Antibody Fv mutants against a Sinorhizobium DUF982 domain-containing protein

This site asks a binder to cover nonpolar surface while satisfying the polar groups beside it. On the target, a DUF982 domain-containing protein from Sinorhizobium, helices and a short connecting loop place alanine, leucine, valine and isoleucine next to glutamates, serines and histidines, which are costly to bury without a partner.

Target sequence: MSAGPWSECVVVRSGDGTLVFVSTTSEALAMLQEAWPRRKGPAYHAAVSACEEVLSGHLAPYVARIAFLDASREAGIAVAP

Starting Fv: VH: QVQLVQSGAEVKKPGASVKVSCKASGYTFTDYAMHWVRQAPGQGLEWIGYIIIRYDYIYYNQKFKNRVTMTRDTSTSTAYMELSRLRSEDTAVYYCARGLPFDSPSYRAMDIWGQGTTLTVSS VL: DIQMTQSPSSLSASVGDRVTITCKASQSLILRGTNKLNWYQQKPGKAPKLLIYAASSLQSGVPSRFSGSGSGTDFTLTISPVQAEDFATYYCQQYVSPTLTFGAGTKLELK

Co-folded model of the target and the binder:
Amino acid sequence: MSAGPWSECVVVRSGDGTLVFVSTTSEALAMLQEAWPRRKGPAYHAAVSACEEVLSGHLAPYVARIAFLDASREAGIAVAP
Amino acid sequence: QVQLVQSGAEVKKPGASVKVSCKASGYTFTDYAMHWVRQAPGQGLEWIGYIIIRYDYIYYNQKFKNRVTMTRDTSTSTAYMELSRLRSEDTAVYYCARGLPFDSPSYRAMDIWGQGTTLTVSS
Amino acid sequence: DIQMTQSPSSLSASVGDRVTITCKASQSLILRGTNKLNWYQQKPGKAPKLLIYAASSLQSGVPSRFSGSGSGTDFTLTISPVQAEDFATYYCQQYVSPTLTFGAGTKLELK
Repeated sequence: MSAGPWSECVVVRSGDGTLVFVSTTSEALAMLQEAWPRRKGPAYHAAVSACEEVLSGHLAPYVARIAFLDASREAGIAVAP
Repeated sequence: QVQLVQSGAEVKKPGASVKVSCKASGYTFTDYAMHWVRQAPGQGLEWIGYIIIRYDYIYYNQKFKNRVTMTRDTSTSTAYMELSRLRSEDTAVYYCARGLPFDSPSYRAMDIWGQGTTLTVSS
Repeated sequence: DIQMTQSPSSLSASVGDRVTITCKASQSLILRGTNKLNWYQQKPGKAPKLLIYAASSLQSGVPSRFSGSGSGTDFTLTISPVQAEDFATYYCQQYVSPTLTFGAGTKLELK
């Protein structure tokens, strides 16, 4: 289960300036794990945990979206809603 | 010093409601979950539910779902649990308990507990 | 809900003894490769204290005479050697399912 699609996607800016639209928990986790900026703070670590818990059925999908958005803002890559 | 301080003992009649507070200090309140657990006299521990403070995400034990409300106030680092339509069987000590950090795979282990709030429900 | 069965319900021991307490779950507690089981100690009139998480990980500040073992559905808390301050009630608790459940407890009493 991809735990989504979320009711609203999160838009982030990649290193080359392109926009990436993230709409599922599994997409968010993949990005957190494989394509995240080097500086990883508390919101990043909380987002990884939230995504893993959502994919395991322990949390509702909207928690992963909120957590991913928080991590994106912490990393400076979030594009306004 | 990490500490959870709960509101004082309550005596209520059947049908009333009670709201217990749990003031956290000594740590970053939003990095953790808060659990509520009760213990009736002479009996074991019963989990009521938790709230993930950062996200205001709440999960209730199904047994209590229609009678319990959990909230938090991040400006005062305080969690609350309200139980309505009280019965004599609700007589118990109610604990708040902090989970391990939310980013831990064991965040639903409860490492710091409040002192407990005694609720007596009697006619 | 996952049911947790502890045994024995009570036991007596002397200081210096080796004590084992068992906890059996109604279904496997393995999730993502780890056992999701905690052990707590509770003394009369006091809040519970976390001893062990993830079946075998010792919580900070807990003496090494406490150890946890087991996997899947069968778990053991071992206290060796028992000290005077260890007479208390012990609870296991699972955190595999969304609803967390405790065992009924095992009371360790001074012989």

All structures and binding outcomes here are computed, so experiments might tell a different story. Numbering runs sequentially along each chain and follows no antibody scheme. Antibody residues are marked heavy-chain or light-chain, and the starting Fv is the current lead at the outset.

1. Tryptophan in place of heavy-chain Phe102 is predicted to destabilize the complex. The CDR-H3 phenylalanine lies against target Ala46, Ala50 and Leu59, with a backbone hydrogen bond to Ser49. The mutant cannot be placed reliably, so its contacts are unknown, but the larger indole may not fit this patch. The mutation is dropped.

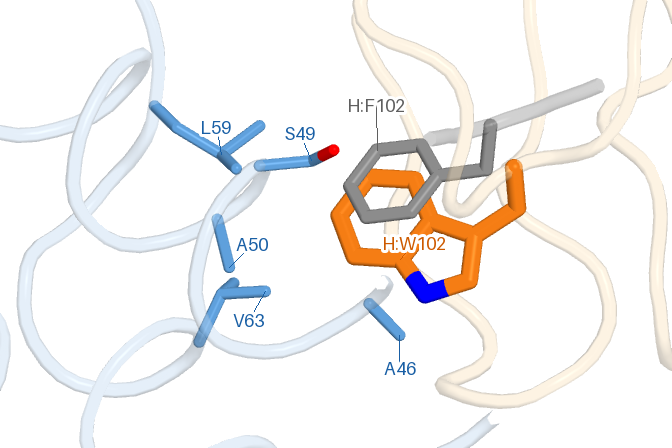
Tryptophan in place of heavy-chain Phe102 near target Ala46, Ser49, Ala50 and Leu59, with the old side chain gray, the new one orange and target residues blue. Throughout, dashed lines are the polar contacts of just the one model drawn; the description keeps to bonds found in a majority of the models.

2. With tryptophan in place of heavy-chain Tyr55 and histidine in place of heavy-chain Arg108, the modelled interaction gets weaker. The tyrosine covers target Val63, Ile66 and Ala67, while the arginine rests against target His58 and hydrogen-bonds to it. The new arrangement is uncertain. Either tryptophan's bulk or histidine's shorter reach could be responsible, and neither is kept.

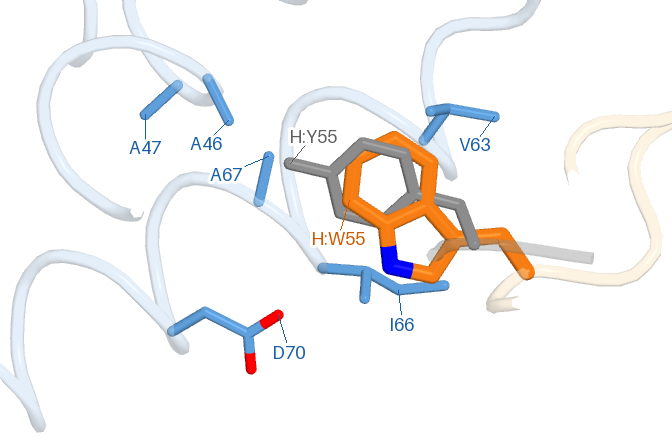
Tryptophan in place of heavy-chain Tyr55, with target Val63, Ile66 and Ala67.

3. Glutamine in place of light-chain Leu31 leaves predicted binding about the same. The CDR-L1 leucine only grazes target His58, whereas glutamine lies against it and forms a hydrogen bond. The cost of taking the amide out of water may cancel that gain. Leucine stays.

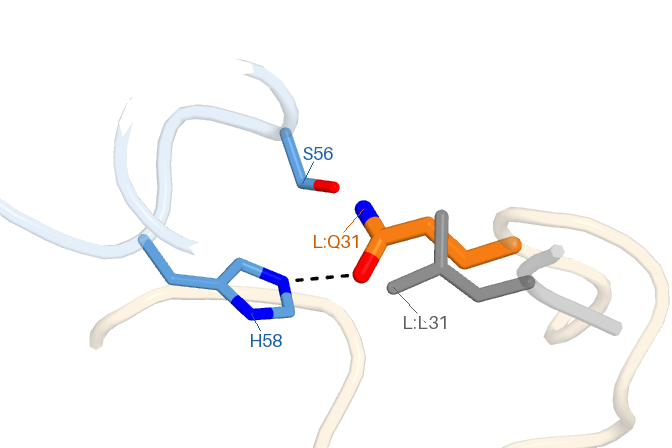
Glutamine in place of light-chain Leu31, with target Ser56 and His58.

4. The mutant with serine in place of heavy-chain Asp103 and phenylalanine in place of light-chain Arg32 is predicted to bind more weakly. The aspartate contacts target His45, and the arginine makes a salt bridge to target Glu53 and a hydrogen bond to Ser56. No dependable structure emerges, but a phenyl ring can supply neither polar interaction. The current lead stands.

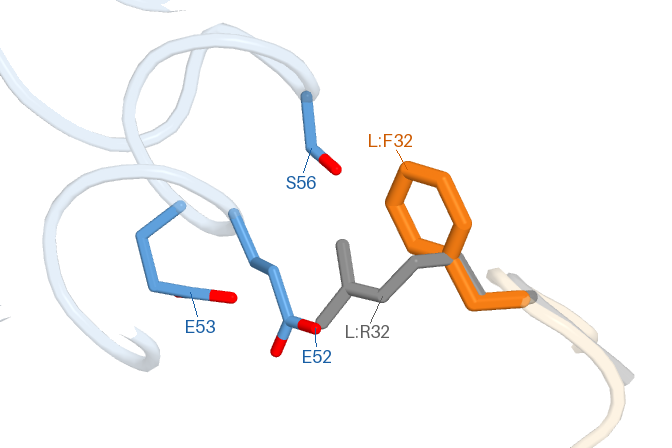
Phenylalanine in place of light-chain Arg32, overlaid on the earlier design's pose, with target Glu52, Glu53 and Ser56.

5. Valine in place of heavy-chain Ile52 is predicted to stabilize the complex greatly. Isoleucine at this CDR-H2 position presses against target Leu59, which valine, one carbon smaller, hardly reaches. Elsewhere, light-chain Leu31 comes into contact with target Ser56. Trimming the side chain may let the whole Fv settle more comfortably, although the contacts alone do not explain so large a gain. This mutant becomes the current lead.

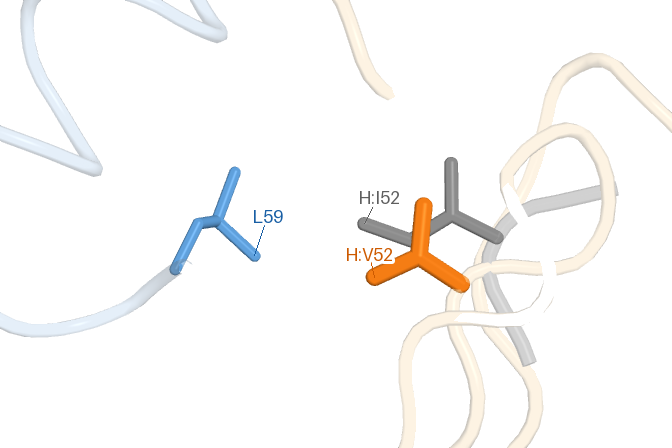
Valine in place of heavy-chain Ile52, with target Leu59.

6. Serine in place of heavy-chain Asp103 and phenylalanine in place of light-chain Arg32, now in the valine-bearing lead, make the modelled interaction much weaker. The aspartate still touches target His45. Besides holding target Glu53 and Ser56, the arginine here lies along Glu52 and hydrogen-bonds to its backbone, so there may be more to lose. The mutant's placement is unresolved, and it is set aside.

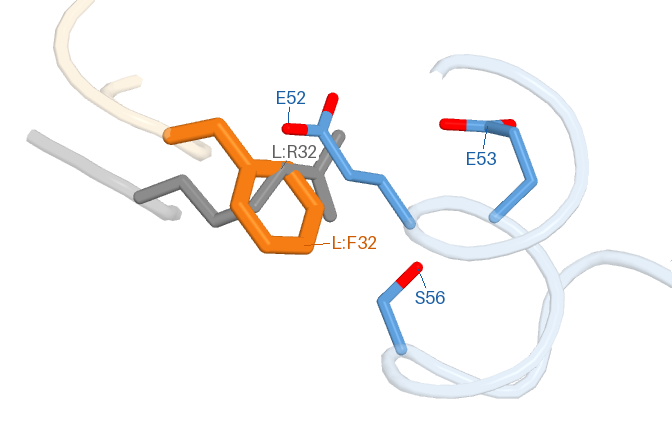
Phenylalanine in place of light-chain Arg32, with target Glu52, Glu53 and Ser56.

7. With lysine in place of heavy-chain Arg108 and serine in place of light-chain Arg32, the Fv is predicted to bind far more weakly. Its bound geometry is too uncertain to read. Lysine keeps the charge but lacks arginine's flat guanidinium to lay against target His58, and serine is probably too short to span target Glu52, Glu53 and Ser56. Both arginines stay.

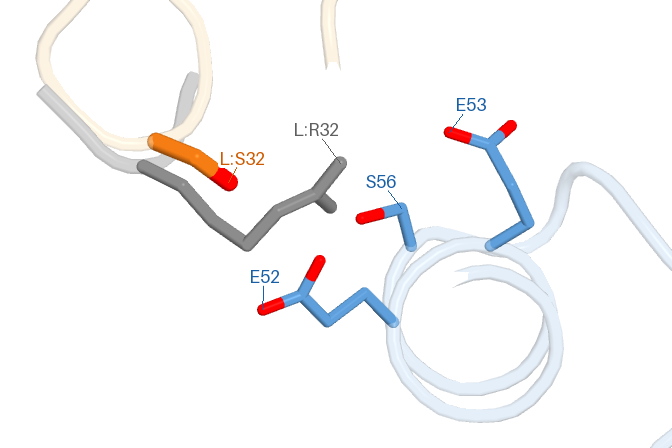
Serine in place of light-chain Arg32, with target Glu52, Glu53 and Ser56.

8. Histidine in place of heavy-chain Arg108, paired with threonine in place of light-chain Leu31, is predicted to destabilize the complex severely. In the current lead, the arginine engages target His58 and the leucine sits on target Ser56. Both replacements are shorter and might fall out of reach, though there is no trustworthy pose to check. Neither is carried forward.

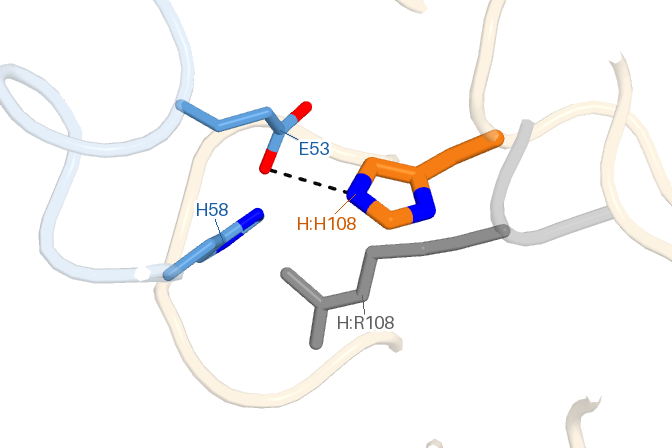
Histidine in place of heavy-chain Arg108, with target Glu53 and His58.

9. Given isoleucine in place of heavy-chain Val52 and leucine in place of heavy-chain Met110, the modelled interaction gets weaker. Isoleucine regains its contact with target Leu59, but heavy-chain Tyr50 loses a hydrogen bond to the backbone of target His58. This fits the idea that the extra carbon hinders close seating. Neither the methionine nor its replacement touches the target consistently, though an indirect effect remains possible. The current lead is unchanged.

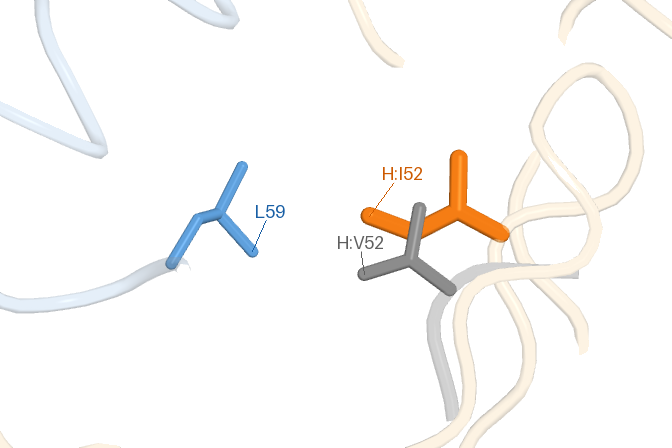
Isoleucine in place of heavy-chain Val52, with target Leu59.

10. The mutant carrying serine in place of heavy-chain Asp103 and lysine in place of light-chain Pro98 is predicted to bind more tightly. The contacts do not show why. Serine meets target His45 as aspartate does, lysine skims target Gly57 and His58 as proline does, and heavy-chain Tyr50 loses its bond to the His58 backbone. Both mutations make the Fv more positive, which may suit a site bearing glutamates. Both enter the current lead.

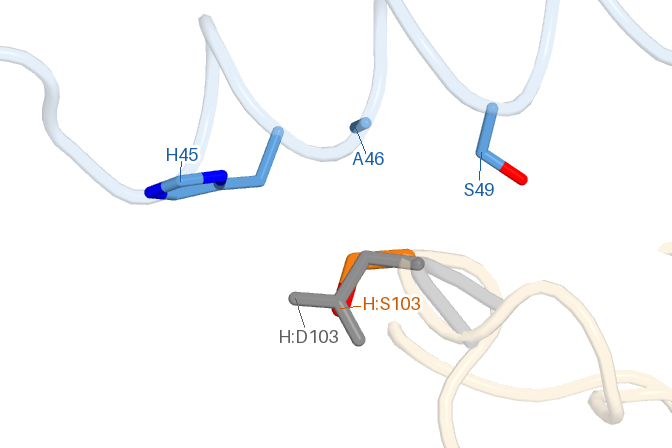
Serine in place of heavy-chain Asp103, with target His45, Ala46 and Ser49.

11. Arginine in place of heavy-chain Tyr50 and lysine in place of heavy-chain Arg108 are together predicted to destabilize the complex greatly. The tyrosine brushes target His58 and Leu59, while its replacement finds no lasting partner. The lysine forms a salt bridge to target Glu53 and keeps the hydrogen bond to His58, but loses the packing there. Heavy-chain Tyr57 also loses its bond to the His58 backbone. New contacts from heavy-chain Ser103 to target Ala46 and light-chain Lys98 to target His58 apparently cannot compensate, and the pair is dropped.

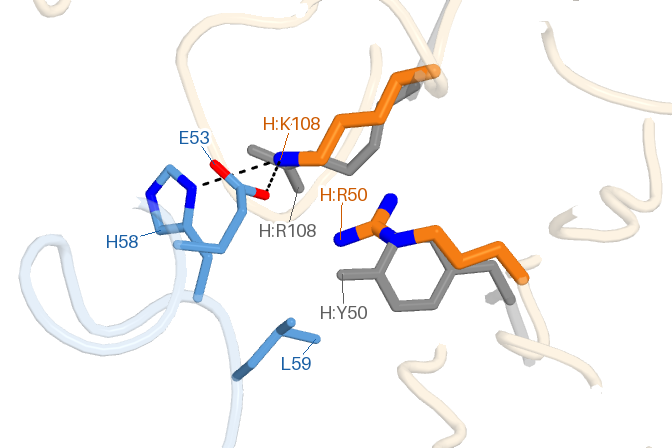
Lysine in place of heavy-chain Arg108 and arginine in place of heavy-chain Tyr50, with target Glu53, His58 and Leu59.

12. With threonine in place of heavy-chain Tyr57, the modelled interaction gets much weaker. This CDR-H2 tyrosine spreads over target Leu59, Ala60, Tyr62 and Val63 and hydrogen-bonds to the His58 backbone. The mutant has no well-defined binding mode. Threonine retains a hydroxyl, but probably offers too little reach and surface to stand in for the ring. Tyrosine stays.

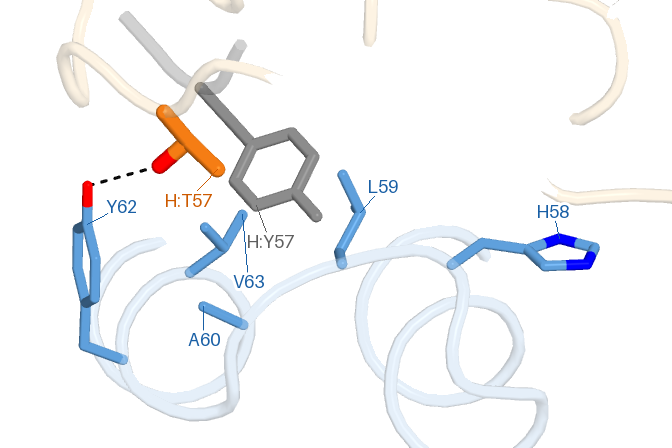
Threonine in place of heavy-chain Tyr57, with target His58, Leu59, Ala60, Tyr62 and Val63.

13. Arginine in place of heavy-chain Phe102 and phenylalanine in place of light-chain Tyr95 give a mutant predicted to bind far more weakly. Its contacts cannot be assigned with confidence. Bringing a charge to the nonpolar patch of target Ala46, Ala50 and Leu59 seems the likelier cause, since the tyrosine scarcely meets target His58, but the effects are not separated. Neither mutation is kept.

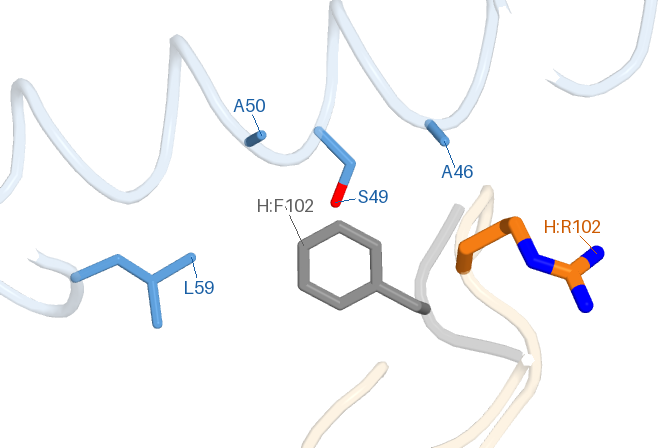
Arginine in place of heavy-chain Phe102, overlaid on the earlier design's pose, with target Ala46, Ser49, Ala50 and Leu59.

14. Putting aspartate in place of heavy-chain Ser103 and phenylalanine in place of light-chain Arg32 is predicted to destabilize the complex sharply. In the current lead, the serine touches target His45, and the arginine forms salt bridges with both target Glu52 and Glu53 while bonding to Ser56. The mutant's orientation is unclear, but adding an acid and removing a base plausibly works against these glutamates. The current lead holds.

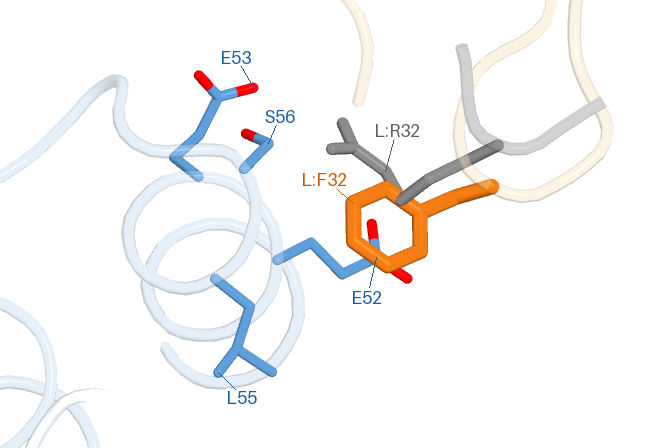
Phenylalanine in place of light-chain Arg32, with target Glu52, Glu53, Leu55 and Ser56.

15. With tyrosine in place of heavy-chain Asp56 and glycine in place of heavy-chain Pro105, the modelled interaction gets stronger. The aspartate's glancing contact with target Tyr62 gives way to a backbone hydrogen bond, and glycine just reaches target Ser49, whereas proline has no regular contact. Heavy-chain Tyr50 recovers its bond to the target His58 backbone, while heavy-chain Ser103 and Tyr107 settle onto target Ala46 and Leu59, respectively. A more flexible CDR-H3, a less acidic CDR-H2 or both may allow this closer fit. The pair joins the current lead.

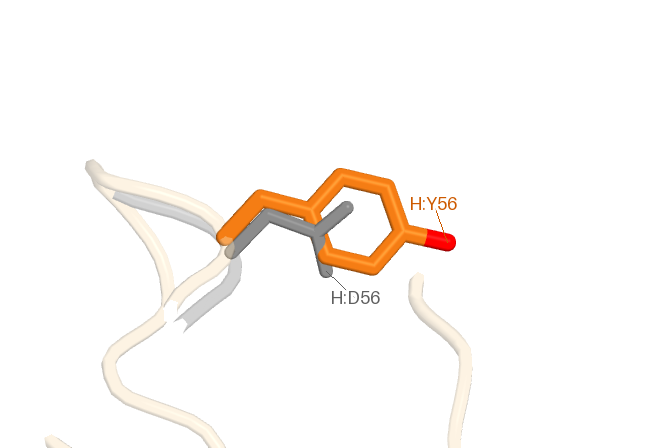
Tyrosine in place of heavy-chain Asp56, with no target residue near enough to be drawn.

16. The mutant with threonine in place of heavy-chain Ser103 and serine in place of light-chain Arg32 is predicted to bind more weakly. Threonine keeps the contacts with target His45 and Ala46 and adds a backbone hydrogen bond to Ser49, against which heavy-chain Phe102 now also rests. The light-chain serine, however, only grazes target Ser56 and leaves both glutamates behind. Heavy-chain Arg108 also loses its salt bridge to target Glu53, and light-chain Leu31 leaves Ser56. These losses probably outweigh the gains, and neither mutation is kept.

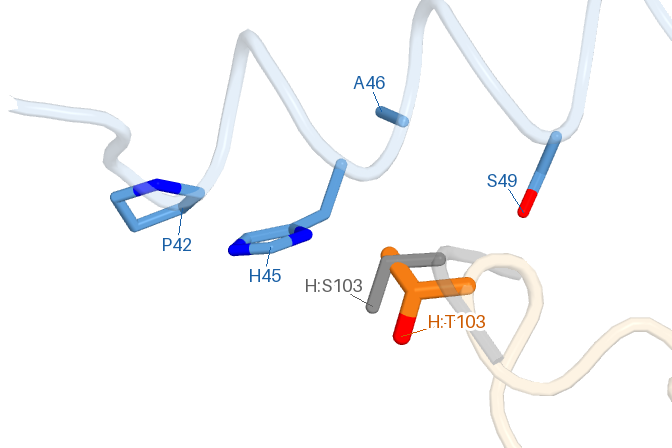
Threonine in place of heavy-chain Ser103, with target Pro42, His45, Ala46 and Ser49.

The best design overall is mutant 15, predicted to bind far more tightly than the starting Fv through a confidently modelled interface. It carries heavy-chain Val52, Tyr56, Ser103 and Gly105, and light-chain Lys98.

Final Fv: VH: QVQLVQSGAEVKKPGASVKVSCKASGYTFTDYAMHWVRQAPGQGLEWIGYIVIRYYYIYYNQKFKNRVTMTRDTSTSTAYMELSRLRSEDTAVYYCARGLPFSSGSYRAMDIWGQGTTLTVSS VL: DIQMTQSPSSLSASVGDRVTITCKASQSLILRGTNKLNWYQQKPGKAPKLLIYAASSLQSGVPSRFSGSGSGTDFTLTISPVQAEDFATYYCQQYVSKTLTFGAGTKLELK

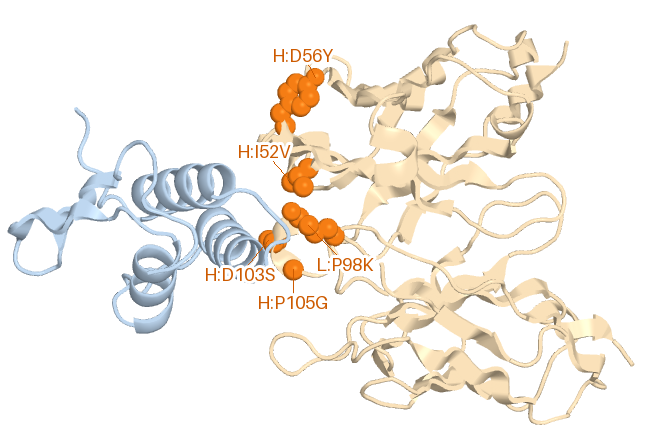
The whole final complex, with the target pale blue, the binder pale orange and side chains that differ from the start as orange spheres.

The predictions favor aromatic rings over this target's nonpolar surface: heavy-chain Phe102 on target Ala46, Ala50 and Leu59, heavy-chain Tyr57 on Leu59, Ala60, Tyr62 and Val63, and heavy-chain Tyr55 on Val63, Ile66 and Ala67. On the polar side they favor arginine, with light-chain Arg32 spanning target Glu52, Glu53 and Ser56 and heavy-chain Arg108 engaging Glu53 and His58. Every mutant lacking either arginine is predicted to bind more weakly, though each carries two mutations. Heavy-chain Tyr50 and Tyr107 and light-chain Val96 add hydrogen bonds in the same region.

Beside target Leu59, the models prefer valine to isoleucine at heavy-chain position 52. They also favor the paired mutations that remove heavy-chain Asp56 and Asp103, without isolating charge as the cause. They argue against tryptophan at heavy-chain position 102, threonine at heavy-chain position 57 and, less directly, arginine at heavy-chain positions 50 and 102.